Editing a nanobody against CbpM

The target is the bacterial chaperone modulatory protein CbpM.

Target sequence: MLTIEDCIAMSDLTEEEVEAIAEHEHLPMMAALEMGWFLVQTPEGEERVRIMIADDIAAAEAREDYARAARLKRTLRRYVEAHNHIQQ

Starting nanobody, numbered sequentially rather than by an antibody scheme: ELQLVESGGGLVQAGGSLTVSCAASGRTISDHPVGWSRQAPGKERELVAGILTLGTTFYADTVKGRFTISRDNAKNTLYLQMNSLKPEDTAMYYCAAGVRLSPRSSRIYWGQGTQVTVSG

Predicted structure:
Amino acid sequence: MLTIEDCIAMSDLTEEEVEAIAEHEHLPMMAALEMGWFLVQTPEGEERVRIMIADDIAAAEAREDYARAARLKRTLRRYVEAHNHIQQ
Amino acid sequence: ELQLVESGGGLVQAGGSLTVSCAASGRTISDHPVGWSRQAPGKERELVAGILTLGTTFYADTVKGRFTISRDNAKNTLYLQMNSLKPEDTAMYYCAAGVRLSPRSSRIYWGQGTQVTVSG
Repeated sequence: MLTIEDCIAMSDLTEEEVEAIAEHEHLPMMAALEMGWFLVQTPEGEERVRIMIADDIAAAEAREDYARAARLKRTLRRYVEAHNHIQQ
Repeated sequence: ELQLVESGGGLVQAGGSLTVSCAASGRTISDHPVGWSRQAPGKERELVAGILTLGTTFYADTVKGRFTISRDNAKNTLYLQMNSLKPEDTAMYYCAAGVRLSPRSSRIYWGQGTQVTVSG
């Protein structure tokens, strides 16, 4: 039986990125992994994930959850570094 | 080996409707996340819609309210019902399925595509 950690290890996504998608879409972690997995197969989907993480940051700041916002900002930085070289 | 074959594309007038189909063989599609993407000439590929393994659907904002993704497990077939079609929906439409090959390996399988052309 595969665990969530095994499934994350098989994808191009980190656990933190999957958590951000799950938060944005209100999905369980496995569903967020599957959605993120599909999204990152296309340049527009990669950008959609970036926007999801950015929206999560704004939402965390609006509720004054600055610890969560800081973690999400690190997640976004790493995500952009891993995917930004596809942009023209 | 999983094979995906799209059909149902064609020429349709703006405002019209069209259903594209994706017949799968080699694996049961209800065991996998599946979806549709599209690519117009000179544009980046765009995810259009998906059904996750447990049934949750999602759509690109550009097609929400107009397109409906569904699957028929008895026929092992994925569908995309496209309504209120616009010229900007013109693209090659590709079926996709995500497959876990092993505990540490996964792959997205793509079909060959079916052309949808929407004329004004």

All structures and outcomes here are computed rather than measured, so real binding may differ.

The first variant carries L52N in CDR2 and is predicted to bind less well than the starting nanobody, which remains the working design. The binder's L52 lies against target A31, E34 and M35. Asparagine is similar in size but polar, so it probably suits this partly greasy helix surface poorly. The variant has no reliable placement on the target, leaving its new contacts unknown.

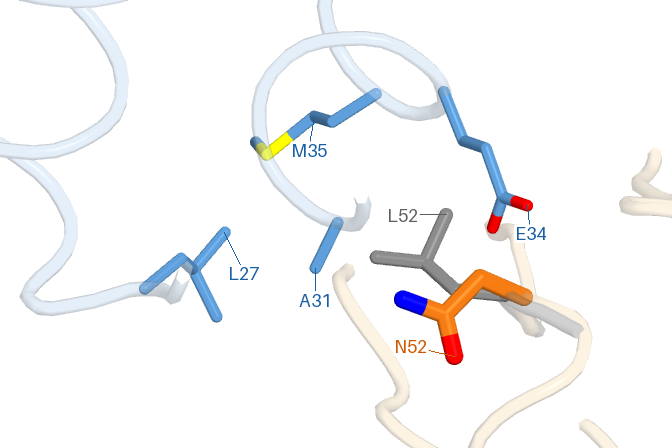
L52N laid onto the earlier pose, with the old side chain gray, the new one orange, and target L27, A31, E34 and M35 blue. Each close-up shows one of several predicted models, with close polar atoms joined by dashes; the text follows the consensus of the predictions, so the two can differ.

As a result of P103Y and S106T in CDR3, predicted affinity drops. The binder's P103 touches target L2, and its S106 rests against target W37. Losing proline could loosen the loop, and threonine's extra methyl could crowd the tryptophan, but the new pose is too uncertain to tell.

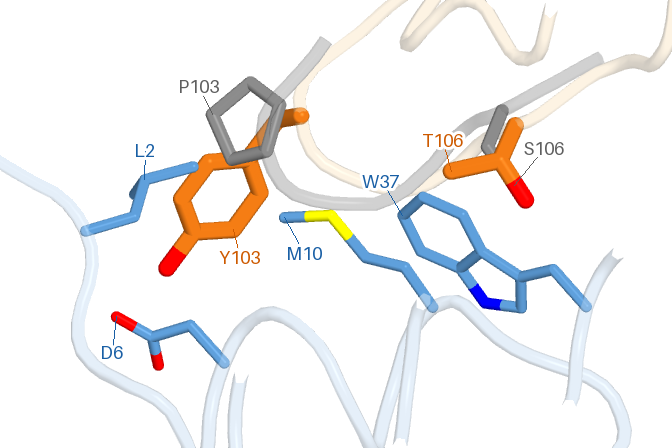
P103Y and S106T with target L2, D6, M10 and W37.

Following V99I in CDR3, modelled binding is about the same, and the edit is not kept. Valine only grazes target W37, and so does isoleucine. The added carbon seems to find nothing useful to fill.

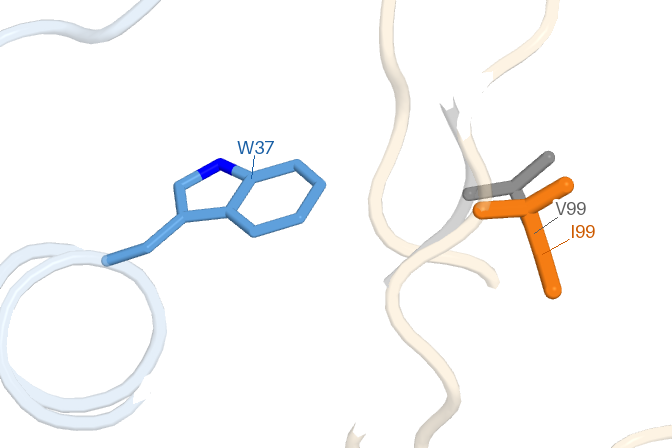
V99I beside target W37.

The prediction for F58R in CDR2 with R100L in CDR3 is a loss of binding. The binder's F58 covers target M35 and F38, while its R100 leans on target M10. Putting a charge on the methionine and phenylalanine patch is a plausible cost, though the edits come together and yield no dependable pose.

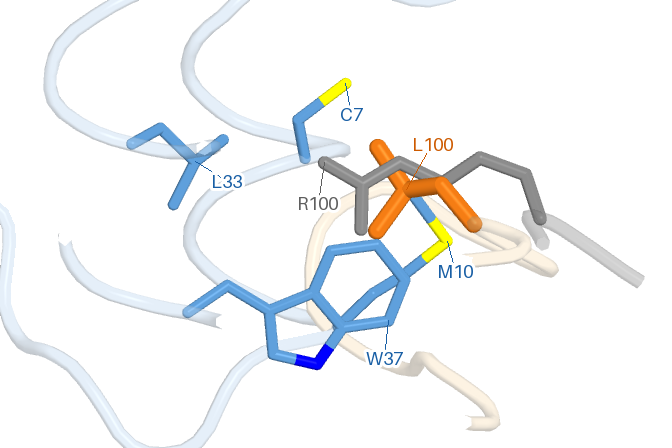
R100L laid onto the earlier pose, with target C7, M10, L33 and W37.

With F58M alone in place, expected binding falls. Methionine keeps the position hydrophobic but replaces the flat ring against target M35 and F38 with a flexible chain. The complex cannot be modelled with confidence, which suggests that being greasy is not enough here.

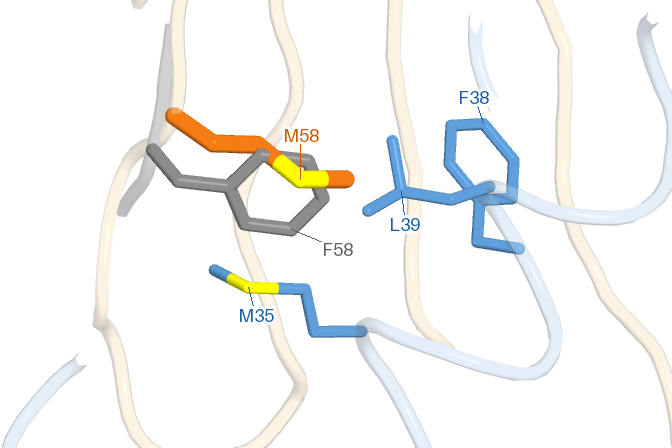
F58M with target M35, F38 and L39.

The variant carrying F58V is also predicted to underperform the working design, again without a trustworthy pose. Valine is probably too short to span target M35 and F38. Taken with methionine, this points to the size and shape of the phenylalanine ring as what matters.

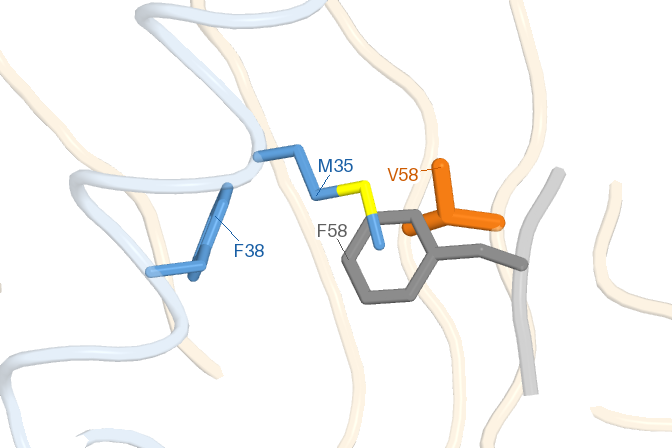
F58V with target M35 and F38.

As a result of R100F, the binder gains predicted affinity, and this becomes the working design. Where arginine meets only target M10, phenylalanine nestles among target C7, M10, M30, L33 and W37. The binder's S106 also picks up contact with target M10. A nonpolar ring likely suits this cluster of sulfur-containing, aliphatic and aromatic side chains because it can be buried without stripping water from a charge.

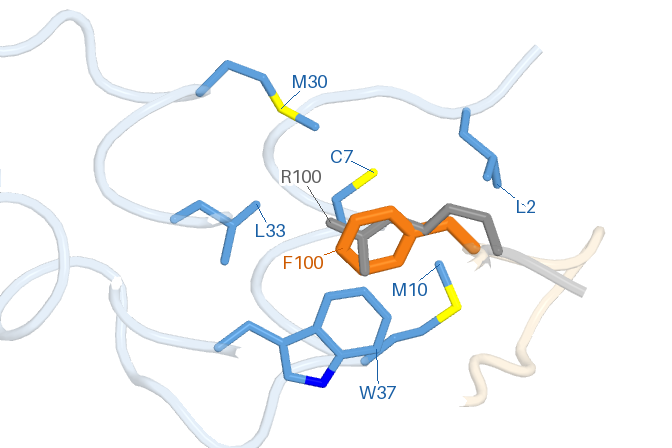
R100F with target L2, C7, M10, M30, L33 and W37.

Following P33N in CDR1 and L101W in CDR3, computed binding is sharply reduced. The binder's P33 sits against target E34 and F38, whereas its L101 has no consistent partner. Asparagine may give up useful packing, or tryptophan may be too bulky for the loop. With no credible pose, neither can be singled out.

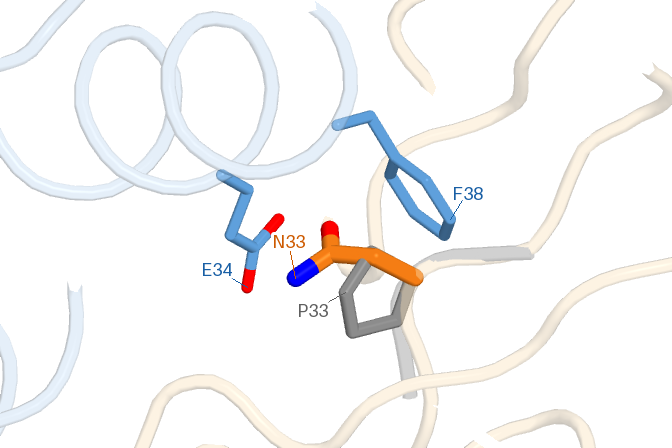
P33N laid onto the earlier pose, with target E34 and F38.

The prediction for L52R is a large loss of binding. Arginine might look attractive near target E34, but the leucine it replaces also contacts target A31 and M35. No convincing pose emerges. Since asparagine loses here too, the site appears to prefer compact nonpolar packing.

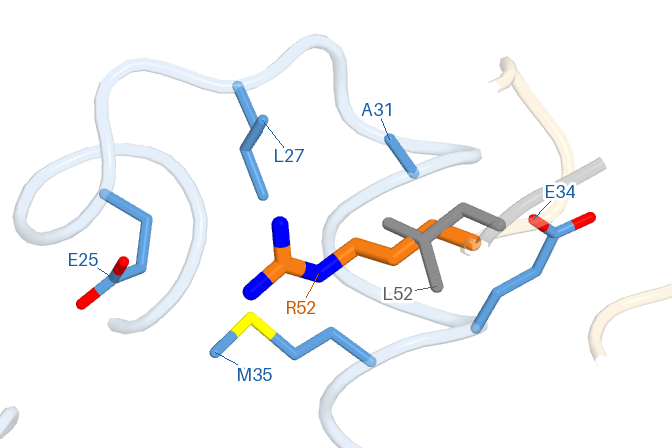
L52R laid onto the earlier pose, with target E25, L27, A31, E34 and M35.

With F58M and L101E in place, modelled binding falls steeply. The first edit removes the ring from target M35 and has already been unfavorable alone. The second puts a charge next to the binder's F100, at a position without stable contacts. That may add to the damage, but the uncertain structure cannot show it.

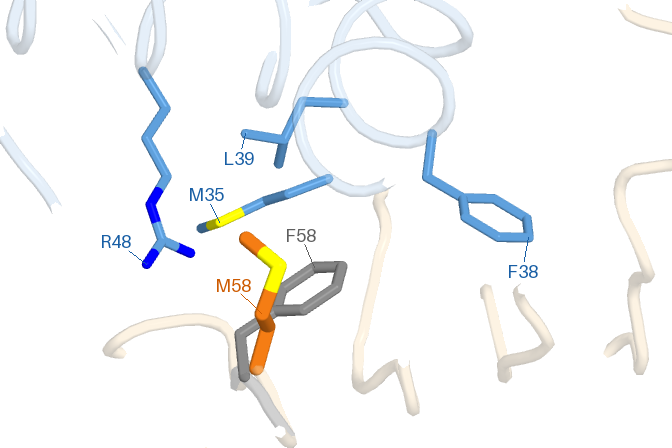
F58M laid onto the earlier pose, with target M35, F38, L39 and R48.

Carrying T56L in CDR2 and S106W in CDR3, the binder is predicted to fall far short of the working design. Its T56 only brushes target L27, but its S106 hydrogen bonds to the backbone of target M10 and fits against that residue and target W37. Tryptophan removes the hydroxyl and may not fit the space. The pose is unresolved, and T56L could also contribute.

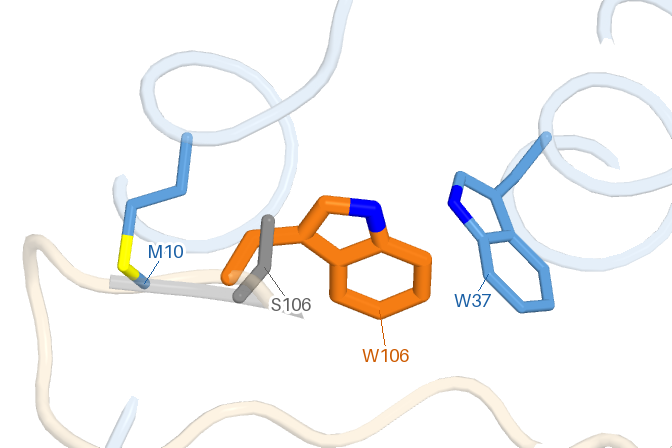
S106W with target M10 and W37.

As a result of P33Q and V34M in CDR1, predicted affinity rises greatly, and both edits join R100F in the working design. Proline offers only packing against target E34 and F38. Glutamine keeps that, reaches target W37, and hydrogen bonds to both the backbone and the side chain of target E34. The binder's M34, like the valine before it, hardly meets target F38.

The whole nanobody also shifts. In its framework, S37 gains a hydrogen bond to target E44, R45 settles against that same glutamate, and L47 reaches target R48. In exchange, binder E44 leaves target P43, binder L52 leaves target A31, and binder F100 leaves target C7. Glutamine has the more visible role, but this pair does not separate it from methionine's possible effect on the pose.

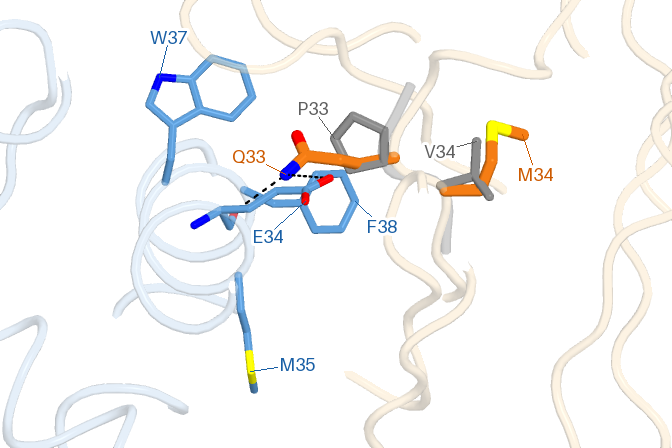
P33Q and V34M, with the old binder laid onto the new pose beside target E34, M35, W37 and F38.

Following Q33K, expected binding is greatly reduced, and the binder has no well-defined placement. Lysine could in principle pair with target E34, but it lacks the neutral, flat amide of glutamine, which hydrogen bonds there while lying against target W37 and F38. An opposite charge seems a poor substitute for that geometry.

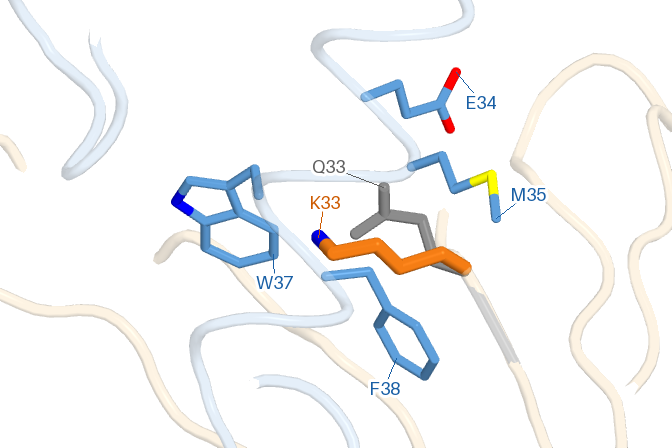
Q33K laid onto the earlier pose, with target E34, M35, W37 and F38.

The prediction for Q33P with R104G in CDR3 is a loss of binding. Proline still touches target E34 and F38, but the hydrogen bonds and the contact with target W37 disappear. The pose shifts, undoing the framework's gains at target E44 and R48 and bringing binder E46 near the like-charged target E44. Glycine merely skims target M10, where arginine had no steady contact. Since binder M34 is still present, the result suggests that Q33 matters, although glycine could also loosen CDR3.

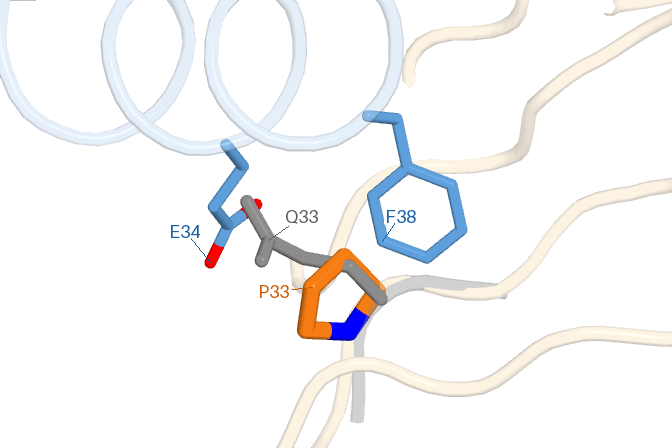
Q33P, with the old binder laid onto the new pose beside target E34 and F38.

With F100Y and L101W in place, computed binding falls sharply. In the working design, binder F100 now lies on target L33, E34 and W37, and binder L101 covers target C7, M10, S11 and W37. The edits rearrange this pair. Tyrosine contacts target C7, S11, L33 and W37 and hydrogen bonds to the C7 backbone, while the new tryptophan touches only target E34. The added bond apparently does not repay the loss of leucine's packing, though neither edit is tested alone.

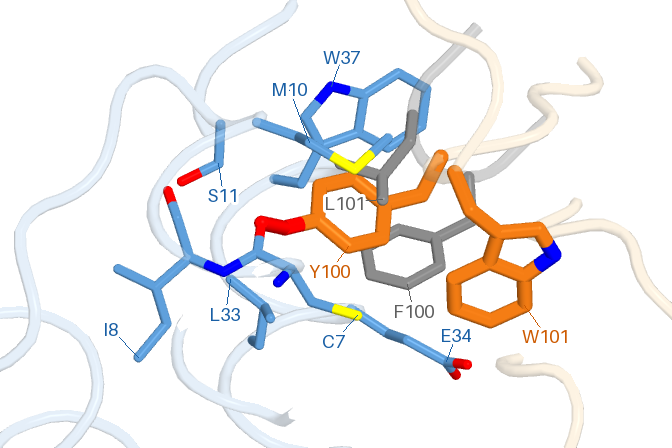
F100Y and L101W with target C7, M10, S11, L33, E34 and W37.

The variant carrying F100L and I108V, both in CDR3, is predicted to bind far less well than the working design. Leucine keeps target L33 and W37 but loses E34, and valine keeps target Q41 but trades F38 for T42. Elsewhere, binder L101 comes off target C7 and M10, and binder D61 loses its salt bridge to target R48. Trimming two hydrophobic side chains seems to loosen the fit beyond the edited positions.

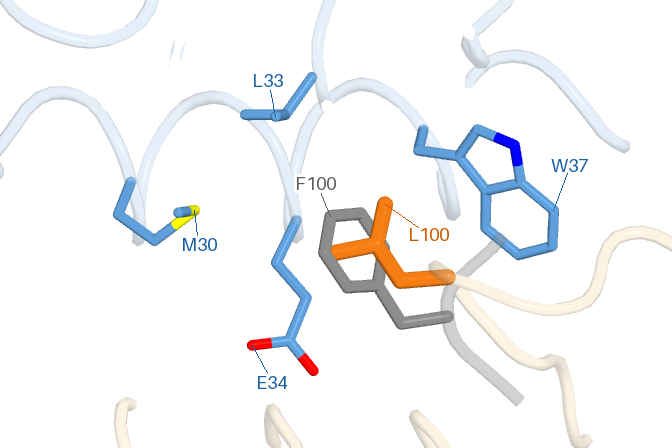
F100L with target M30, L33, E34 and W37.

As a result of Q33P and I108T, much predicted affinity is lost. Proline again gives up the hydrogen bonds to target E34, and the shifted pose again sheds framework contacts with target E44 and R48. Isoleucine rests on target F38 and Q41, whereas the smaller, polar threonine only brushes target W37 and Q41. The drop exceeds that of Q33P with R104G, hinting that the binder's I108 matters in its own right.

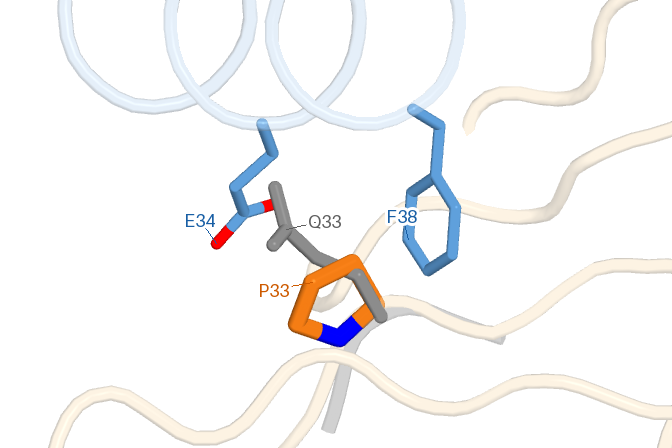
Q33P near target E34 and F38, with the old binder laid onto the new pose.

The best design overall carries P33Q, V34M and R100F. It is predicted to bind far better than the start, with moderate confidence in the modelled interface.

Final sequence: ELQLVESGGGLVQAGGSLTVSCAASGRTISDHQMGWSRQAPGKERELVAGILTLGTTFYADTVKGRFTISRDNAKNTLYLQMNSLKPEDTAMYYCAAGVFLSPRSSRIYWGQGTQVTVSG

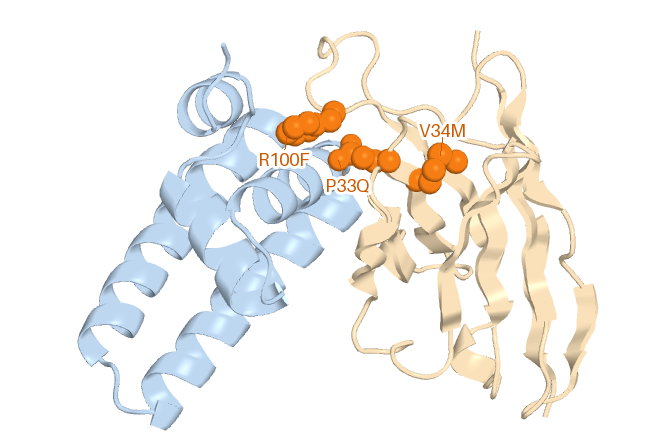
The final complex, with the target pale blue, the binder pale orange, and the side chains changed by P33Q, V34M and R100F as orange spheres.

For CbpM, the predictions favor a binder that covers the hydrophobic helix surface around target L33, M35, W37 and F38 while hydrogen bonding to target E34. On the nanobody, that means glutamine at 33 alongside T53 for those bonds, a compact nonpolar leucine at 52, and phenylalanine rings at 58 and 100. Less directly, paired edits support leucine at 101 against target C7 and M10, a small serine at 106, and isoleucine at 108 against target F38 and Q41. The framework extends the interface, with binder S37 and R45 at target E44 and binder L47 and D61 at target R48.

The predictions disfavor polar or charged replacements at binder position 52, giving up the ring at 58, and lysine at 33, even with a target glutamate close by. They also advise caution with tryptophan at 101 or 106 and with smaller side chains at 100 and 108, though those changes appear only in combination with other edits.